# Fitting a minibinder to a Bacillales nitroreductase

An arginine stands out on a helix of this Bacillales nitroreductase, offering a partner both a positive charge and a long side chain to lie against. Here a 72-residue minibinder meets it and the surrounding surface with four strands and a loop. All target–binder structures are computer models, and every binding outcome is predicted from them rather than measured.

Target sequence: MDVLETIKARRSARSFTDQRLEPHIVEAIKEAILHSPSASNAQESHFVIIQDEVRIRHIKRFAQGLSGVPAAVVVLCSNHQEALARGGADSADTLRFINLGVAASVIMLTAQSLGASSCPVRSFHAPSISAITGLPEEVKPELLISLGYADKPPRPKTSKPPKEMISFERYGN

Starting binder: MTLEELLELGRELAKKHGVKNARLAILRKEDGSAYLGLIRDDESSVEAFEVPDVDIEDEIPAGEIKEYDLDN

Computed backbone of the complex, before any changes:
């Protein structure tokens, strides 16, 4: 599938079938993470891929933004102290989140290209997710990605006109 | 806080959020604290929070999660 077609086709899924992810999709998600543009420079990043139904249910109980019952959840984490030590305040305050955002996009597009659906989840109780997934104190969960197969059409898309989001050369042009 | 006190807190929070037939998920930690998750009857999460001092060792092993109907 063409990359632009994949980008255009990807919509957040908030309801999933009970179909399990095929192993080749999980392997592709691993490869996508390892080849993310920030992977070689983002030593503070960590990713937990969860497919166990009980653990996913526990996560859902403490994640307000996690809709439906996905086949898998990827927990995107970062180590604030490692980011600070390696890249200073800018890394600790900003760049680590940018790195996770890049990885999240690559994960979701990879899933879409293979016929799976995804949803980014920002609303969750981080300390509970840490406890459920066994994260050490210094590694914090910052984003979840639900993965599965959608069983409902996506919600209607609402977006700004392109010229309100995109300028050429200077703001407003 | 005992289990009964946690369940009563859950009911107060369910009332605050306008949630009927709610459930409370409780994750007990080894340090004597617990994380609580307020759950709708459609199994979605409403909100989660921490209680720093609980007395529920007989009901919930450390590191484990149990769910209770709030009967509201």
């Amino acid at each position: 599938m063409d990359v632009l077609e994949t980008i255009k086709a990807r919509r957040s899924a908030r309801s999933f079938t009970d179909q399990r992810l095929e192993p080749h999709i999980v392997e592709a998600i691993k490869e996508a993470i390892l080849h993310s543009p920030s992977a070689s420079n983002a030593q503070e990043s960590h990713f937990v891929i969860i497919q166990d139904e009980v653990r996913i249910r526990h996560i859902k109980r403490f994640a307000q933004g996690l809709s439906g019952v996905p086949a898998a959840v990827v927990v995107l984490c970062s180590n604030h102290q490692e980011a600070l030590a390696r890249g200073g305040a800018d890394s600790a305050d900003t760049l680590r989140f940018i790195n996770l955002g890049v990885a999240a996009s690559v994960i979701m597009l990879t899933a879409q290209s293979l016929g799976a659906s995804s949803c980014p989840v920002r609303s969750f109780h981080a300390p509970s997710i840490s406890a459920i997934t066994g994260l050490p104190e210094e590694v914090k969960p910052e984003l979840l990605i639900s993965l599965g197969y959608a069983d409902k059409p996506p919600r209607p898309k609402t977006s700004k006109p392109p010229k309100e989001m995109i300028s050429f050369e200077r703001y407003g042009n | 806080m005992t289990l009964e006190e946690l369940l009563e807190l859950g009911r107060e929070l369910a009332k605050k959020h306008g949630v009927k037939n709610a459930r409370l998920a409780i994750l007990r930690k080894e340090d004597g604290s617990a994380y609580l998750g307020l759950i709708r009857d459609d199994e979605s999460s409403v909100e989660a929070f921490e209680v720093p001092d609980v007395d529920i060792e007989d009901e919930i092993p450390a590191g484990e999660i149990k769910e209770y109907d709030l009967d509201n």

Each mutant is compared with its parent, the best design up to that point. All replacements are in the binder, and target residues are marked as such.

## The loop and the nonpolar face of the strands

What happens when Gly10Ala in the first helix is paired with Ser45Ile in the loop? Predicted binding is reduced, and the model cannot place the binder reliably. Gly10 has no lasting contact with the target, whereas Ser45 hydrogen-bonds to the backbone of target Arg61 and rests against target Gln64. Isoleucine may be too bulky there, although the two replacements are not tested separately.

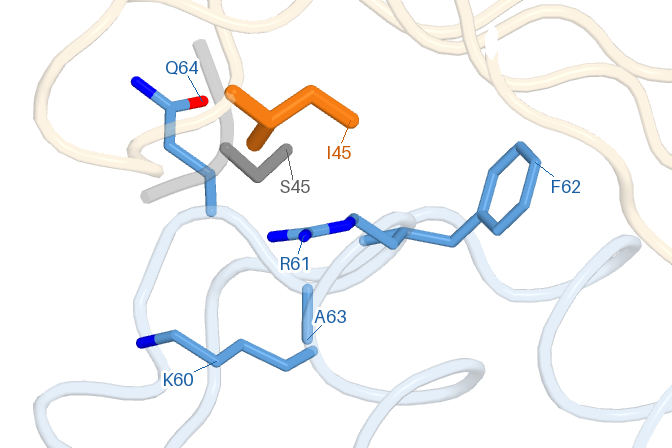
Ser45Ile, with the old side chain in gray, the new one in orange and target residues Lys60 to Gln64 in blue. Dashes in these pictures mark polar contacts in a single prediction; the text follows the consensus of the predictions, so the two can differ.

How does Leu27Gln fare on the first strand? This mutant is expected to be a weaker binder, with no dependable docking arrangement. Leu27 lies against target Ala131 and Ile132, and a polar amide is probably a poor match for those nonpolar side chains.

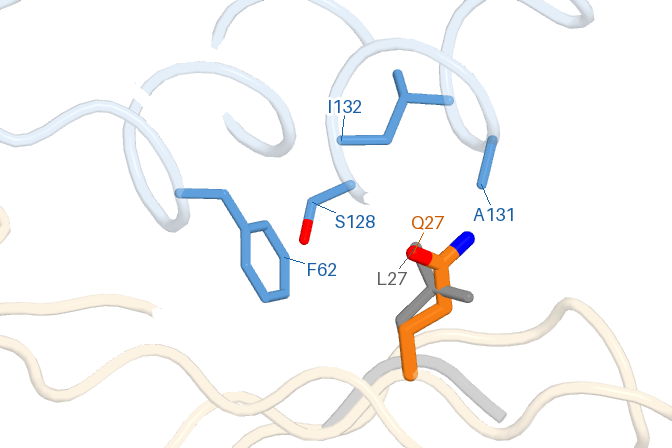
Leu27Gln beside target Phe62, Ser128, Ala131 and Ile132.

What about Leu36Ser, Ala48Leu, Phe49Met and Ile65Phe together? They make a far poorer predicted binder whose placement is uncertain. In the parent, Ala48 meets target His125 and Ile65 meets target His58 and Ile132, while Leu36 and Phe49 only graze the surface. Larger side chains at 48 and 65 may crowd the interface, and losing Leu36 could disturb the binder's fold.

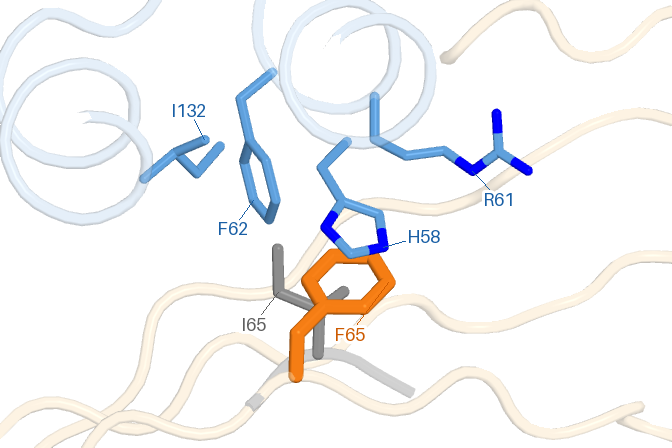
Ile65Phe among target His58, Arg61, Phe62 and Ile132.

## The strands facing target His125

Does the combination of Tyr35Phe, Ile39Arg, Glu47Gly and Phe49Met help or hurt? Predicted binding is greatly reduced, and no trustworthy complex emerges. Tyr35 spans target His125, Pro127, Ser128 and Ala131, and Ile39 leans on target Arg61, while Glu47 and Phe49 are peripheral. Repulsion between the new arginine and target Arg61 is one possible cause, as is a strand loosened by glycine.

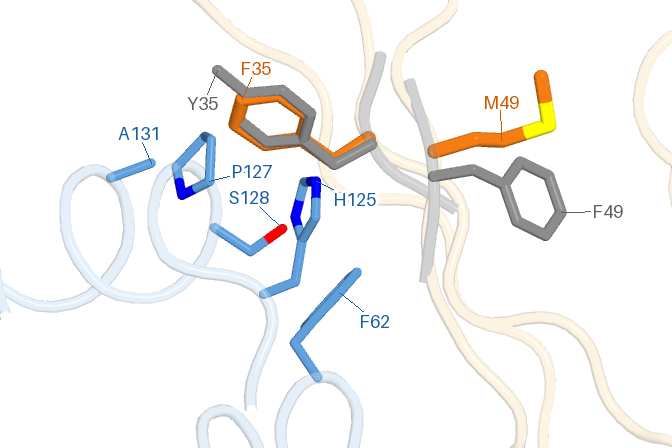
Tyr35Phe and Phe49Met with target Phe62, His125, Pro127, Ser128 and Ala131.

What does Glu50Ser do on the third strand? Predicted binding is improved, and this mutant becomes the parent. The glutamate has no consistent partner on the target, but serine hydrogen-bonds to target His125. Its short side chain appears to hold a hydroxyl at a suitable distance from the histidine.

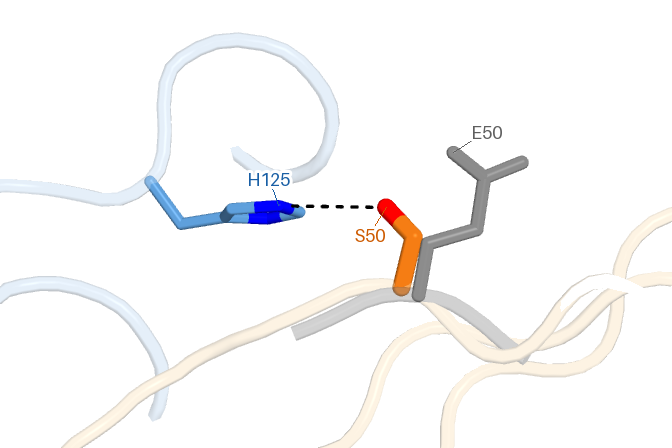
Glu50Ser next to target His125.

## The loop and strands around target Arg61

How does the loop respond to Ser45Tyr? The mutant is expected to be a much weaker binder and finds no clear seat on the target. Serine fits against target Gln64 and the backbone of target Arg61. Tyrosine also has a hydroxyl, but carries it beyond a large ring that probably cannot fit the same space.

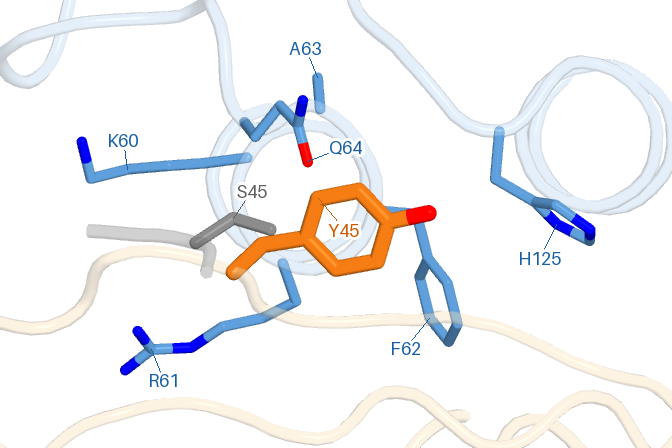
Ser45Tyr with target Lys60 to Gln64 and His125.

What follows from Tyr35Phe, Gly37Ala, Ser45Val and Ser50Glu? Predicted binding falls sharply, leaving the binder's position in doubt. The side chains that hydrogen-bond to target Arg61 and His125, Ser45 and Ser50, both go. Tyr35 also loses its hydroxyl, and position 37 gains a methyl near target Arg61 and Phe62, so the blame cannot be assigned.

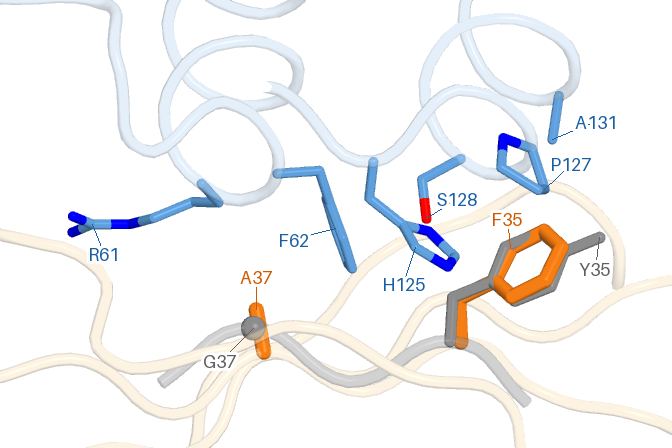
Tyr35Phe and Gly37Ala facing target Arg61, Phe62, His125, Pro127, Ser128 and Ala131.

What is the effect of Ser44Tyr in the loop? It gives a far poorer predicted binder that cannot be docked convincingly. Ser44 only brushes target Lys60, so its contacts do not explain a loss this large. The ring may clash or alter the loop's shape.

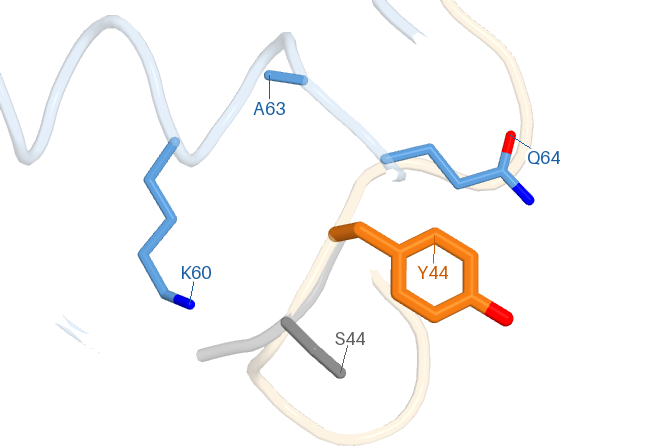
Ser44Tyr near target Lys60, Ala63 and Gln64.

How do Leu27Phe, Glu43Ala, Ser45His and Ile65Gln perform as a set? Predicted binding is greatly reduced, with no reliable bound structure. Alanine cannot keep the salt bridges from Glu43 to target Arg57 and Arg61, and glutamine puts a polar group where Ile65 meets target His58 and Ile132. New rings at 27, by target Ala131, and at 45, by target Gln64, may add crowding.

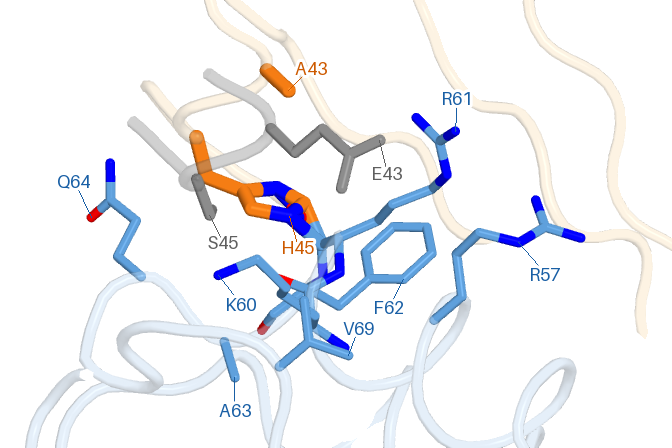
Ser45His and Glu43Ala with target residues including Arg57, Arg61 and Gln64.

And Gly37Leu alone, on the second strand? A much weaker binder is expected, and its orientation is unresolved. Gly37 makes only faint contact with target Arg61 and Phe62, but its lack of a side chain may be what leaves room for them.

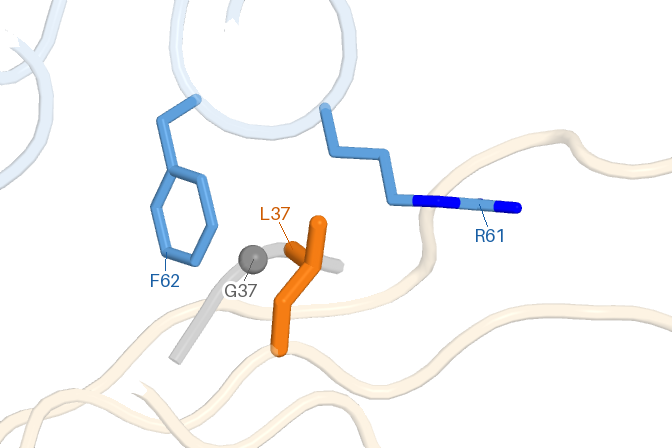
Gly37Leu opposite target Arg61 and Phe62.

What does Ser45Val do by itself? Predicted binding drops steeply, and the model settles on no credible complex. Valine lacks the hydroxyl that reaches the backbone of target Arg61. It also branches close to the main chain, which may be awkward against target Gln64.

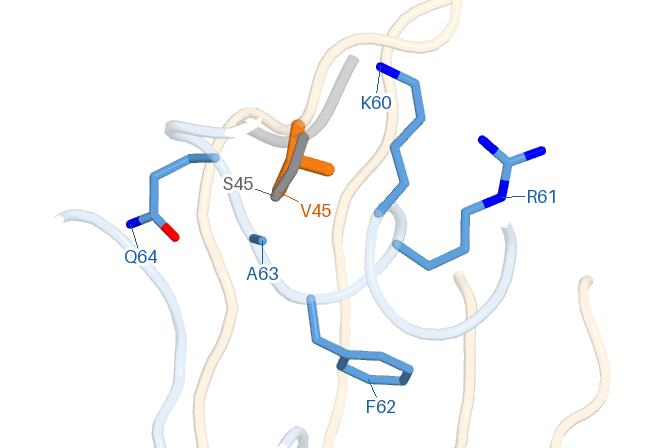
Ser45Val alongside target Lys60 to Gln64.

Where do Ala25Gly, Ala48Gly, Ser50Gln and Glu67Asp lead? The result is a far poorer predicted binder with no secure placement. The glycines remove methyl groups that touch target Arg61, Phe62 and His125, and glutamine displaces the serine bonded to that histidine. Aspartate shortens the reach of Glu67, which pairs with target Arg61. Any of these could contribute.

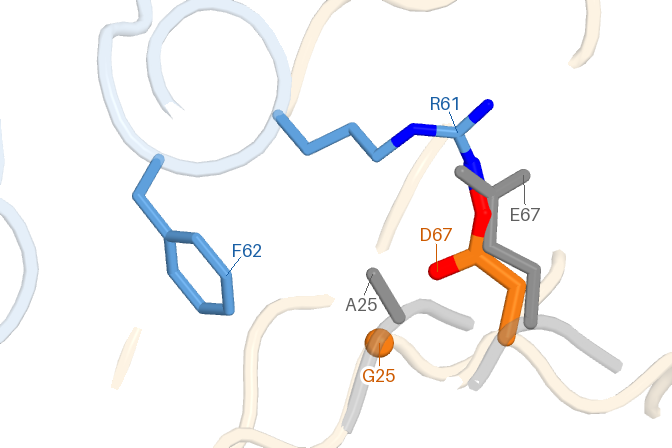
Glu67Asp and Ala25Gly around target Arg61 and Phe62.

What comes of Glu43Trp with Phe49Thr? Predicted binding is reduced. Tryptophan lies against target Arg61 but gives up the salt bridges to target Arg57 and Arg61, while position 49 skims target His125 before and after. The lost charge pairing seems the likelier cause.

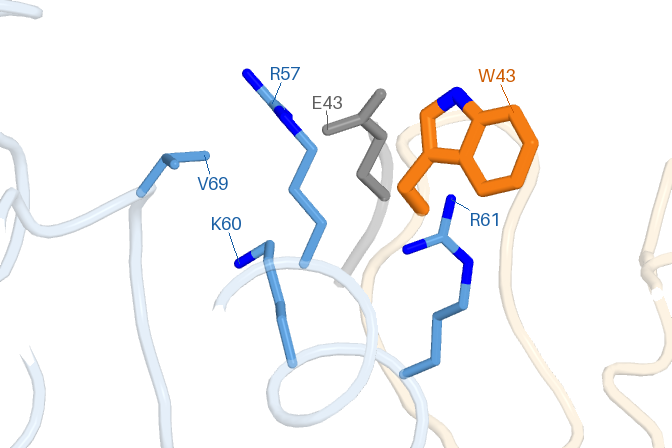
Glu43Trp with target Arg57, Lys60, Arg61 and Val69.

How do the neighbors Ser45Ala and Val46Ala fare together? The mutant is expected to be a stronger binder and becomes the parent. Ala45 loses serine's hydrogen bond but stays against target Gln64, which position 46 still touches lightly. Elsewhere, Glu43 gains a backbone hydrogen bond to target Arg61, and Ala25 loses contact with target Phe62. Neither replacement can take sole credit, but the variants at 45 suggest that small size matters more there than a hydroxyl.

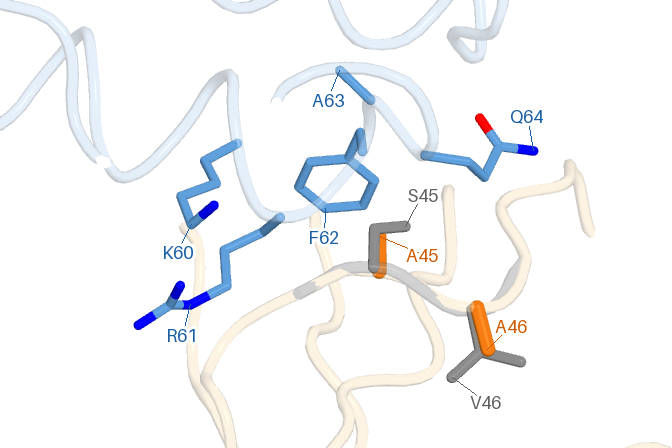
Ser45Ala and Val46Ala beside target Lys60 to Gln64.

What does Gly37Val do in this parent? Predicted binding is greatly reduced, and the binder has no well-defined position. As with leucine, a side chain here probably intrudes on target Arg61 and Phe62, which glycine only just reaches.

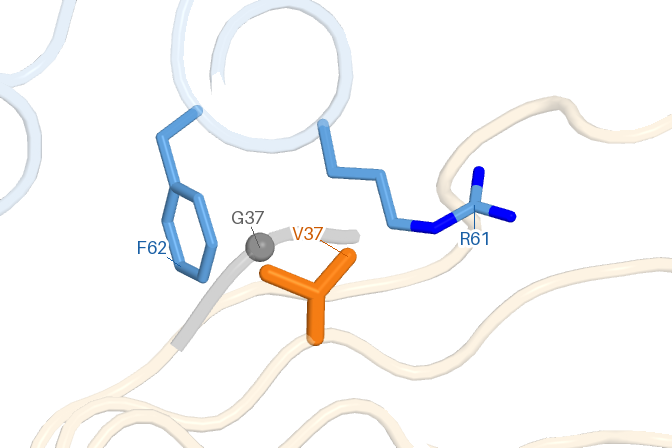
Gly37Val facing target Arg61 and Phe62.

What about Glu30Lys, Glu43Asp, Phe49Ile and Pro52Asp? This is a better predicted binder, and all four are kept. Asp43 retains the salt bridge to target Arg61 but not the backbone hydrogen bond, and Ile65 loses a contact with target Phe62. Position 49 still grazes target His125, while 30 and 52 remain without steady partners. These contacts do not explain the gain.

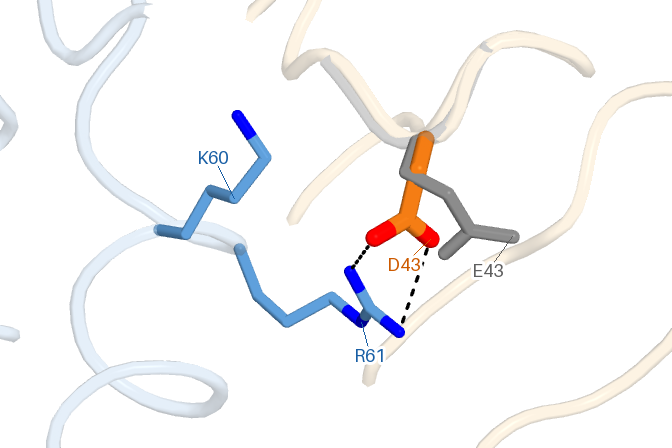
Glu43Asp near target Lys60 and Arg61.

## The interface as a whole

The best design carries Glu30Lys, Glu43Asp, Ser45Ala, Val46Ala, Phe49Ile, Glu50Ser and Pro52Asp. It is expected to be a much stronger binder than the starting design, and its interface is modeled with confidence.

Final binder: MTLEELLELGRELAKKHGVKNARLAILRKKDGSAYLGLIRDDDSAAEAISVDDVDIEDEIPAGEIKEYDLDN

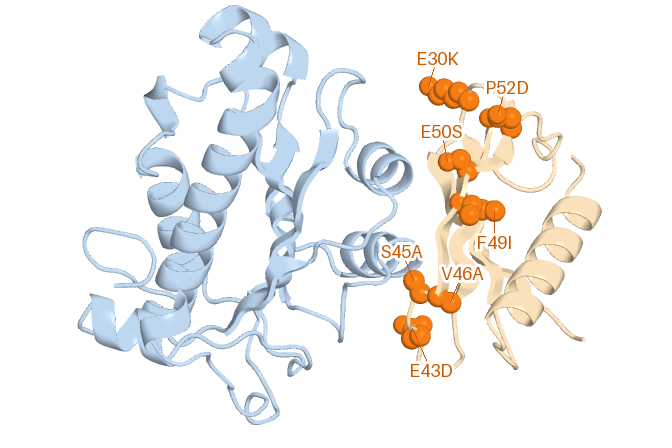
The final complex, with the target in pale blue, the binder in pale orange and side chains that differ from the start as orange spheres.

The predictions favor surrounding target Arg61 with acidic side chains at binder positions 43 and 67, supported by nonpolar Ala25 and Ile39. They favor aliphatic Leu27 and Ile65 over target Ala131, Ile132 and His58. Around target Phe62 and His125, the best design keeps aromatic Tyr35 and small Ala48, and adds a hydrogen bond to the histidine from Ser50, the only improvement traced to a single replacement.

The models also favor leaving room, with glycine at binder position 37, serine rather than tyrosine at 44, and alanine or serine at 45. They argue against bulky or branched side chains at 37 and 45, against a polar amide at 27 and, less directly, against removing the negative charge at 43.